The target was small ribosomal subunit protein uS4, an RNA-binding component of the ribosome. The site combined an exposed helix, rich in arginine at one end, with neighbouring loops and the end of the chain.

Target sequence: MSRETGAVCRMCRRSGDKLFLKGDKCVTKCVFEKRPKPPGPQLGRPRRLSDRGQQLRQKQSIRWSYGMTERQFRRFFGLANAQPGVTGDNMMILLERRLDNVLFRLGFGTSRAQARQIVMHGHILVNGQKTDIPSYLIKEGQEITVRETSKATAYFKTLAENIEAKAIPGWLSLDRKTLSGKVISLPNAGDIDARFDAQTVVEYYSR

Starting minibinder, 78 residues: GDDDGDAQFIAMPKEMIPAFVAAWKKMSSDELAARARRLKRVIKADEEEEDDDDYDEYIAILLRELLAKMLELLRRRQ

Backbone model:
Amino acid sequence: MSRETGAVCRMCRRSGDKLFLKGDKCVTKCVFEKRPKPPGPQLGRPRRLSDRGQQLRQKQSIRWSYGMTERQFRRFFGLANAQPGVTGDNMMILLERRLDNVLFRLGFGTSRAQARQIVMHGHILVNGQKTDIPSYLIKEGQEITVRETSKATAYFKTLAENIEAKAIPGWLSLDRKTLSGKVISLPNAGDIDARFDAQTVVEYYSR
Amino acid sequence: GDDDGDAQFIAMPKEMIPAFVAAWKKMSSDELAARARRLKRVIKADEEEEDDDDYDEYIAILLRELLAKMLELLRRRQ
């Protein structure tokens, strides 16, 4: 059982958006769709958020979706800010390039939290080298595979049987028989969840 | 050994730096200065926190180098 039951769904209810933090349960058993109100007692009339409050809400929604601490998120913003191009787009592309997120996109974990654990426990090779850092930024052309000894475990055997049902983003590919992912290209702004307003994150950190 | 992941992460940031500098040279001074100010704030906040579980240290090191190069370019424009 996931340790984020309740607290994880509170993030969806607090943000007012479906963040898909529980993976498959978010598809079939979503608490937010059943109880969309924020957690805790309602204190009279709803209040309109200030511009700063809306910026914070967007920043938290993105940060919680990718399972990052504030320090990690701020560091990635720093890198996105330094890169040429549109900072908001750069930020979202960097978050998509994280190894833990890529595993989630390939279907190796049912949530980003589970994908992060798979990475940290040393089950993942990038171009044949063990890579157990969830924040590792993948590069175009890299191959993401599961260690052979890990494939023999019940988890990965079950995964190989059921992975066929998951949609894979076009910038990735997956050979479901070998559980081998490939980074076809880096993601572009069109590959990012349209509900995220990355420019608001830039405004939040511009003060 | 097989735990030389540091070299892998360090090489990635170093390879990107010349492209960043080339792009910054094409930016207006106002835009580059704004990006430098935001990066300064990120680095200051990062240095004020204690962290006993920080897998992103290589990014923090890179951010400091990137800021130094931004400031050098701005100084040369004056």

The binder's second helix lay across target Arg74, Phe77, Gly78 and Asn81, and its third met Arg75, Phe76 and Leu79. Acidic binder residues faced target Arg71 and Arg75. The first helix covered target Ala82 to Pro84, while the opening loop reached Ile133 and Tyr136. All structures and outcomes described here were computed, and none was measured in an experiment.

The first mutant, F20L, ranked about the same as the starting design. In the binder's first helix, Phe20 had rested against target Leu79, Ala82, Gln83 and Pro84, whereas leucine reached only Gln83. New contacts elsewhere, including binder Met27 against target Pro84, may have compensated. The starting design remained the running best.

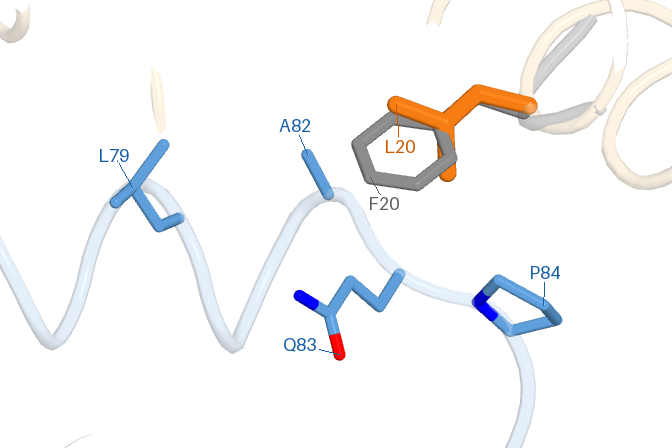
F20L beside target Leu79, Ala82, Gln83 and Pro84, with the old side chain gray, the new one orange and target residues blue. Each close-up shows one of several predicted models, with close polar atoms joined by dashes; some don't hold up in repeat predictions, and the text doesn't count them.

With F20D/V42T/E49L, predicted affinity decreased. Aspartate gave up nearly all the packing of the ring it replaced. Thr42, in the second helix, kept target Gly78 but lost Arg74 and Phe77, and loop residue Leu49 could not continue the salt bridge to target Arg74. The binder also shifted, and any of these losses could have contributed.

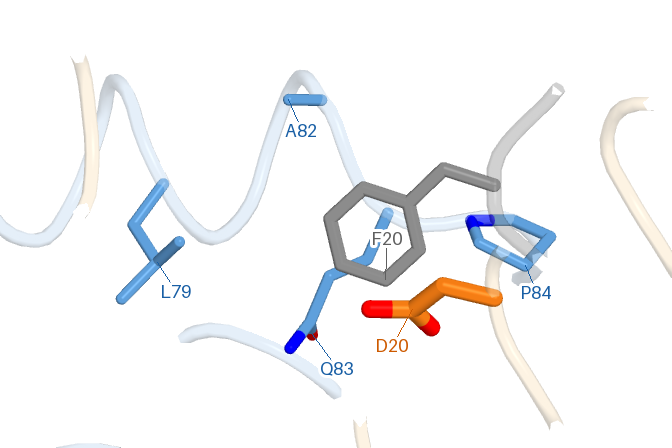
F20D with target Leu79, Ala82, Gln83 and Pro84.

R41H left computed binding essentially unchanged. From the second helix, Arg41 had hydrogen-bonded to the backbone of target Ser206 and Arg207, while histidine only grazed Arg207. Bonds to this end of the target chain apparently added little.

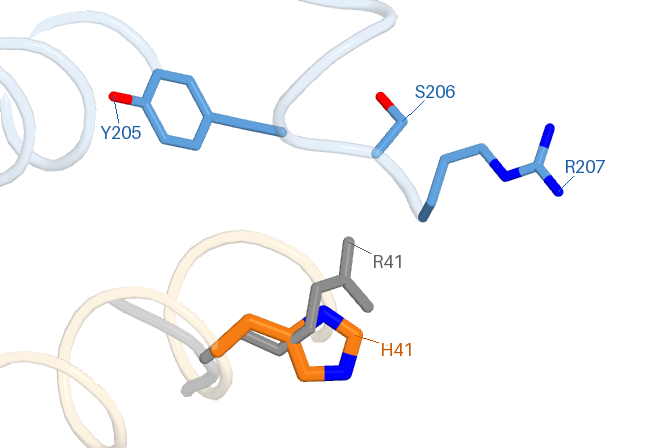
R41H near target Tyr205, Ser206 and Arg207.

The mutant F9N/D54E/I59N ranked worse. Loop residue Asn9 lost the packing of phenylalanine against target Ile133 and Tyr136, and Asn59, in the third helix, lost target Phe76. Glu54 retained the charge of aspartate but not its salt bridge to target Arg71. Making two hydrophobic contacts polar was a plausible cost, though the binder shifted and the effects could not be separated.

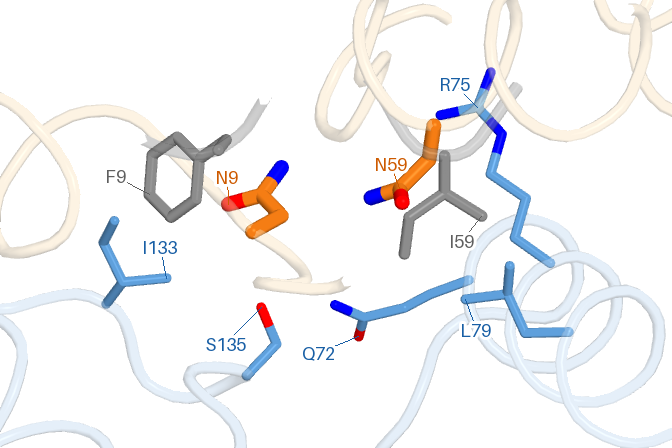
F9N and I59N with target Gln72, Arg75, Leu79, Ile133 and Ser135, the old binder superimposed on the new pose.

R38I increased predicted affinity and became the running best. In the second helix, Arg38 had lain against target Phe77 and Ser206 and hydrogen-bonded to Asn81. Isoleucine packed against all three without that bond. A compact, branched hydrocarbon probably suited the surface beside the phenyl ring better than a long, flexible, charged chain.

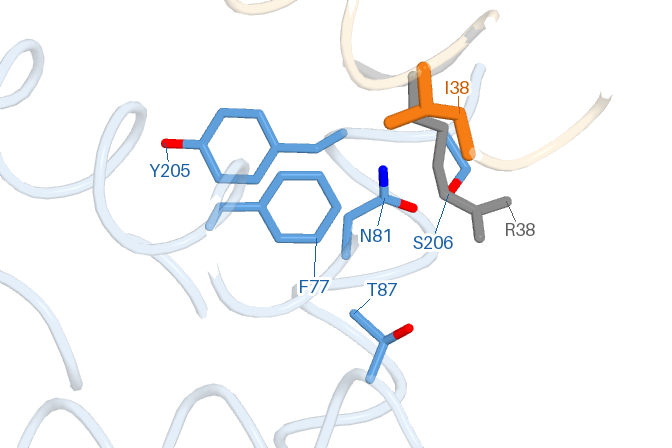
R38I among target Phe77, Asn81, Thr87, Tyr205 and Ser206.

Added to the R38I design, F20Y made no appreciable difference to the ranking and was not kept. Tyrosine formed a hydrogen bond to target Gln83 and stayed against Pro84, but left Leu79 and Ala82. The polar gain and the packing loss may have cancelled.

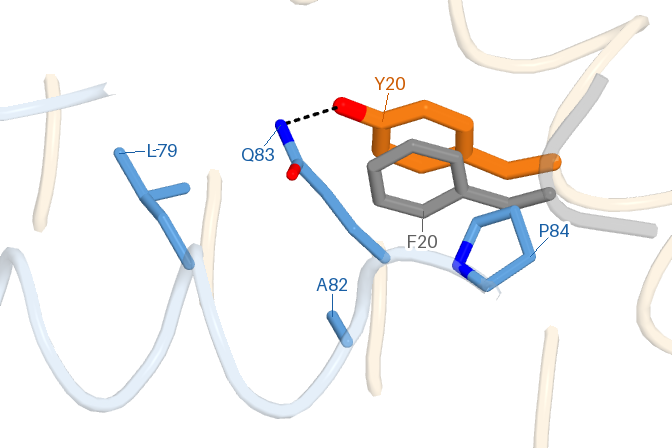
F20Y beside target Leu79, Ala82, Gln83 and Pro84.

Q8D was level with the running best by the score. Gln8, in the opening loop, had hydrogen-bonded to target Gln129 in that design, and aspartate found no lasting partner. The bond seemed dispensable, although a salt bridge from binder Asp51 to target Arg71 appeared at the same time.

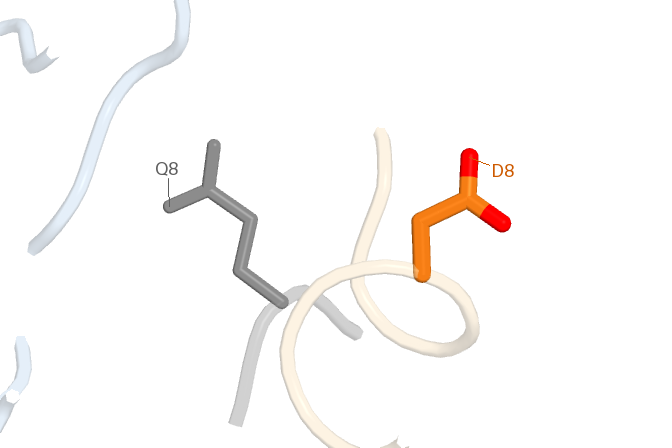
Q8D, with the old binder superimposed on the new pose and no target residue near enough to draw.

Predicted affinity held steady with M12N/E57N/L63N. Loop residue 12 lost its packing against target Tyr136 and Leu137, and residue 57 only brushed target Arg75 before and after. In the third helix, Asn63 exchanged contacts with target Arg75, Gly78 and Leu79 for a hydrogen bond to the Arg75 backbone. Binder Met16 took up target Leu137, perhaps offsetting part of the loss.

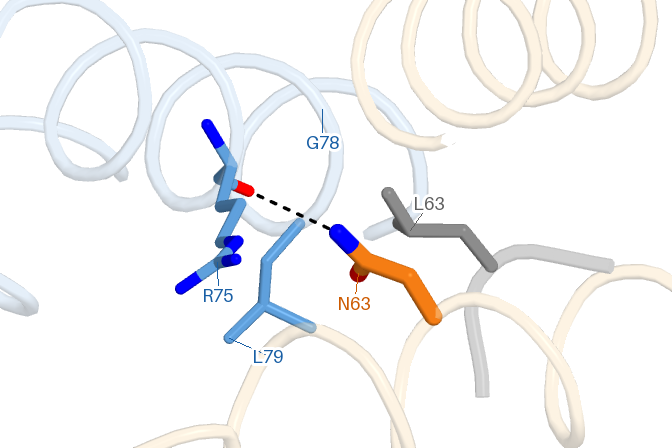
L63N with target Arg75, Gly78 and Leu79.

F9Y ranked neither better nor worse. The new ring in the opening loop remained on target Ile133 but no longer lay against Tyr136, suggesting that either aromatic residue could serve here.

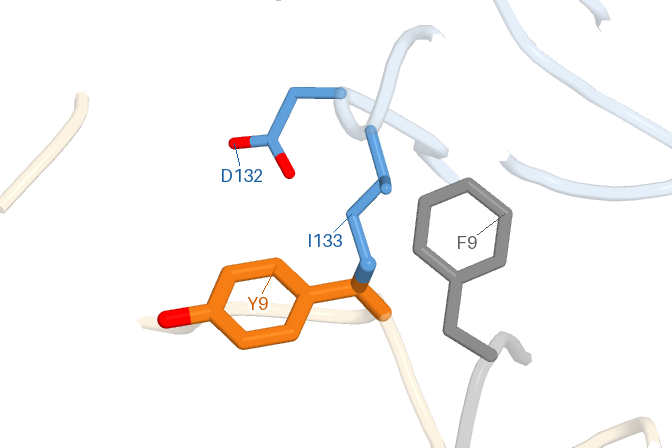
F9Y near target Asp132 and Ile133, the old binder superimposed on the new pose.

Computed binding went down with W24M. From the first helix, Trp24 had both covered target Ala82 and hydrogen-bonded to its backbone. Methionine, lacking a ring and a side-chain donor, made no persistent contact, and binder Phe20 also lost target Pro84. A flexible chain seemed a poor substitute for the broad, rigid indole.

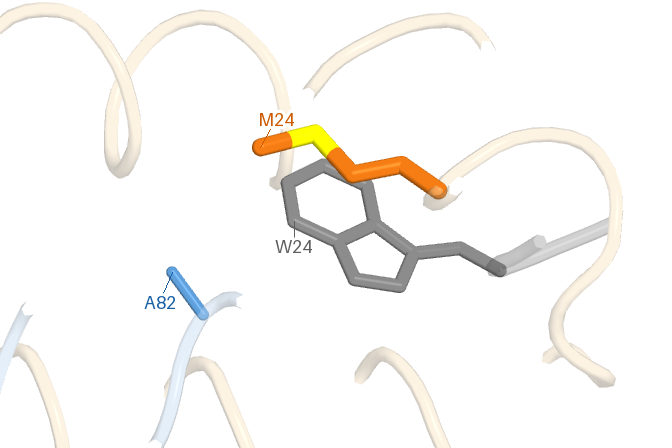
W24M beside target Ala82.

R35V/L39F/D51E ranked far worse. Arg35, in the second helix, had hydrogen-bonded to the backbone of target Asn81, Gln83 and Gly85, whereas valine simply touched Ala82. Arginine is well suited to the free carbonyls at the end of a helix, so this was a likely loss. Phe39 also placed more bulk over target Gly78 and reached Ala82, while loop residue 51 stayed at the margin of target Arg71. None of the three was tested alone.

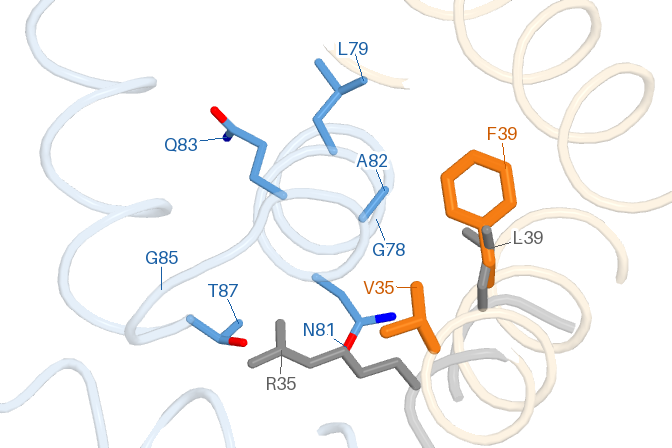
R35V and L39F with target Gly78, Leu79, Asn81, Ala82, Gln83, Gly85 and Thr87.

M12N/F20Y/W24F was superior by the score and, with Ile38 retained, became the running best. Asn12 released target Tyr136 and Leu137, Tyr20 lay against target Leu79 and hydrogen-bonded to Gln83, and Phe24 only skimmed target Ala82. The binder shifted, bringing its Met16 to target Leu137, Met27 to Pro84 and Asp54 to Gln72.

The local contacts, mostly losses, did not explain the gain, which may have come from the new placement. F20Y had been neutral alone and M12N had belonged to a neutral mutant, but W24F was never isolated, so the credit belonged to the combination. The tryptophan hydrogen bond was evidently not essential in this setting.

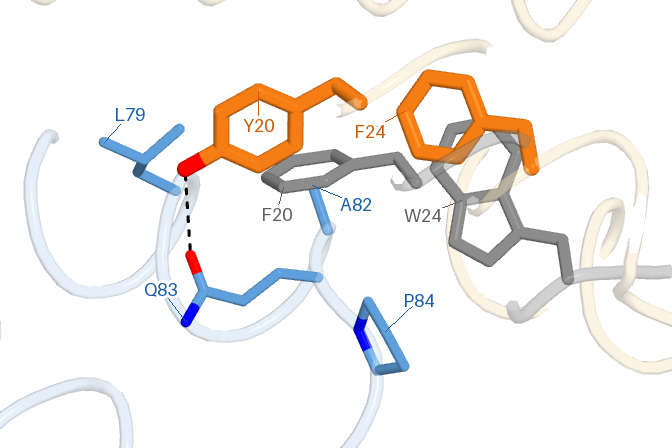
F20Y and W24F with target Leu79, Ala82, Gln83 and Pro84.

On this background, D6M decreased predicted affinity. Asp6, in the opening loop, had formed a salt bridge with target Arg147, and methionine settled against Leu125 instead. Farther away, binder Asp54 and Asp56 lost hydrogen bonds to target Gln72, and Glu57 lost its pairing with target Arg75. The added hydrophobic contacts apparently did not repay these polar losses.

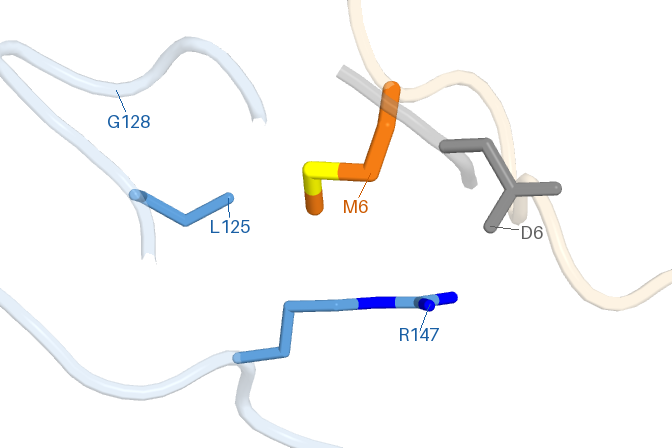
D6M near target Leu125, Gly128 and Arg147.

With A7W/I59M/L63E, computed binding went down sharply. Loop residue 7 moved from target Gln129 to Lys130, Thr131 and Asp132. Met59 kept target Phe76 and Leu79 but traded Arg75 and Leu137 for Ser135. Glu63 lost target Leu79 and touched Arg75 without forming a salt bridge. A charge beside this hydrophobic patch may have been harder to accommodate than the earlier asparagine, although either other mutation could have been responsible.

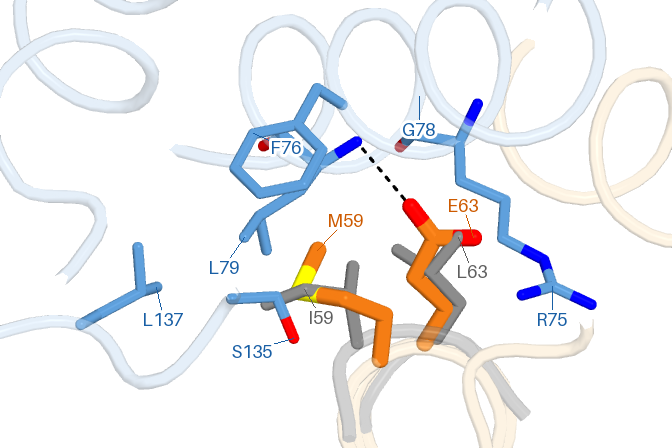
I59M and L63E among target Arg75, Phe76, Gly78, Leu79, Ser135 and Leu137.

D2S/D52G/D54A was inferior by the score. Of these loop aspartates, only Asp54 had held a steady contact, with target Gln72, and alanine abolished it. Binder Asp56 also lost hydrogen bonds to target Gln72 and the Ser135 backbone. A disturbed loop or reduced negative charge near a basic surface could each have accounted for the result.

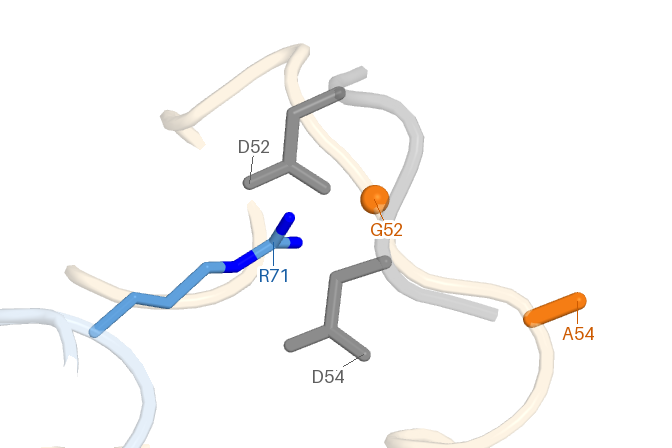
D54A and D52G near target Arg71, the old binder superimposed on the new pose.

A11R/L39Q/E57Q brought a large decrease in predicted affinity. In the loops, Arg11 lost alanine's contact with target Tyr136, and Gln57 lost the salt bridge to target Arg75. Gln39 stayed on target Gly78 and added hydrogen bonds to its backbone and to Asn81. These did not rescue the mutant, possibly because an amide entering an interface must first give up its bonds to water.

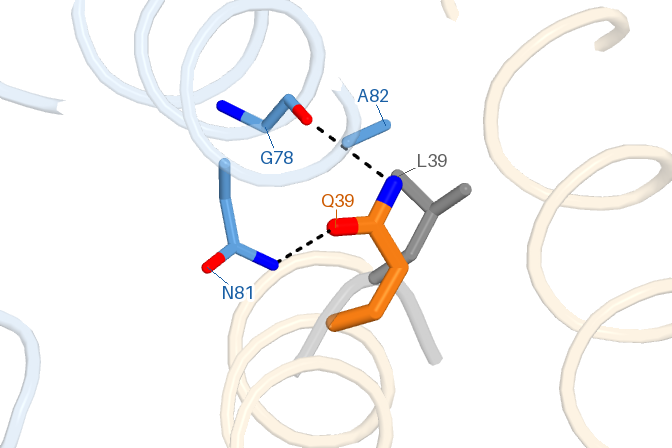
L39Q with target Gly78, Asn81 and Ala82.

The mutant Q8E/A60F/L62R was far inferior by the score. Loop residue 8 had little contact to lose. In the third helix, Phe60 put a large ring where alanine had met target Arg75, and Arg62 largely withdrew from target Leu79. The binder shifted, and its Asp56 lost hydrogen bonds. Crowding and the loss of a hydrophobic partner were both plausible causes.

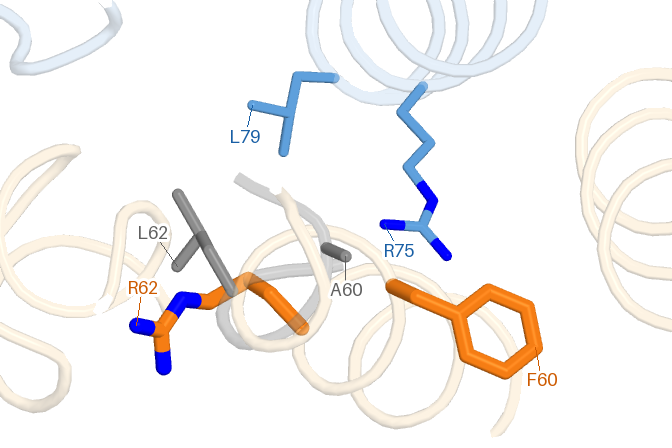
A60F and L62R beside target Arg75 and Leu79.

Y20Q/V42I/A60N ranked far worse than the running best. Gln20 lost tyrosine's packing on target Leu79 and its hydrogen bond to Gln83, while Asn60 gained a bond to target Arg75. Ile42 kept target Arg74 and Phe77 but lost Gly78, and its helix neighbours Ile38, Ala45 and Asp46 also lost packing. The larger side chain may have lifted the second helix, though its effect was not isolated.

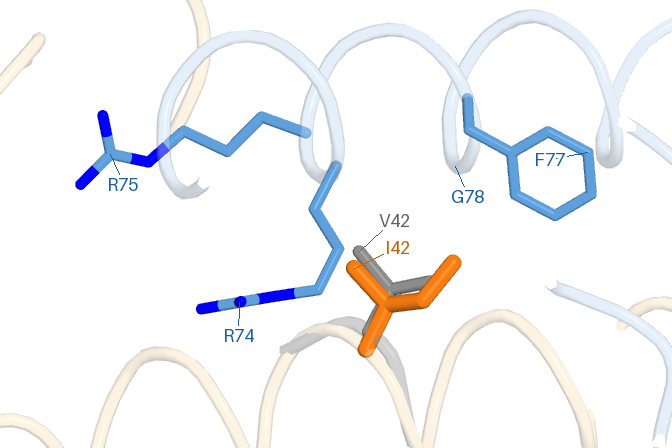
V42I with target Arg74, Arg75, Phe77 and Gly78.

The best design overall carried M12N/F20Y/W24F/R38I. It ranked far better than the starting design, and its interface was predicted with confidence.

Final sequence: GDDDGDAQFIANPKEMIPAYVAAFKKMSSDELAARARILKRVIKADEEEEDDDDYDEYIAILLRELLAKMLELLRRRQ

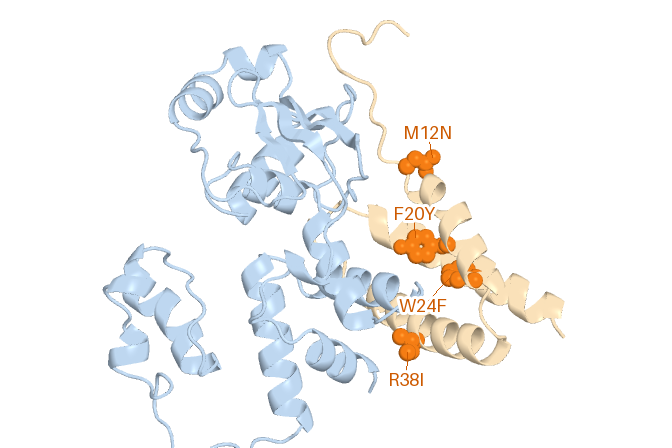
The final complex, with the target pale blue, the binder pale orange and the side chains of M12N/F20Y/W24F/R38I as orange spheres.

The predictions favored close hydrophobic packing along the target helix. The clearest evidence was at binder position 38, where isoleucine outranked arginine against target Phe77. Binder Leu39 and Val42 covered target Gly78, while Ile59, Leu62 and Leu63 gathered around target Leu79 and a small Ala60 met target Arg75. In the first helix, the best design paired aromatic residues at 20 and 24, although leucine had been tolerated at 20.

Around this core, the predictions favored complementary polar groups: binder Arg35 at the backbone of target Asn81 and Gln83, Asp6 opposite target Arg147, and the acidic residues at 46, 49, 54, 56 and 57 facing target Arg71, Gln72, Arg74 and Arg75. Binder positions 8, 12 and 41 could shed contacts without evident cost.

Methionine at binder position 6 or 24 was disfavored on its own. Combined mutants argued, less directly, against removing Arg35 or the loop acids, adding bulk at 39, 42 or 60, placing polar residues at 39, 42 or 59, and putting charges at 62 or 63. A new hydrogen bond was no guarantee of higher predicted affinity.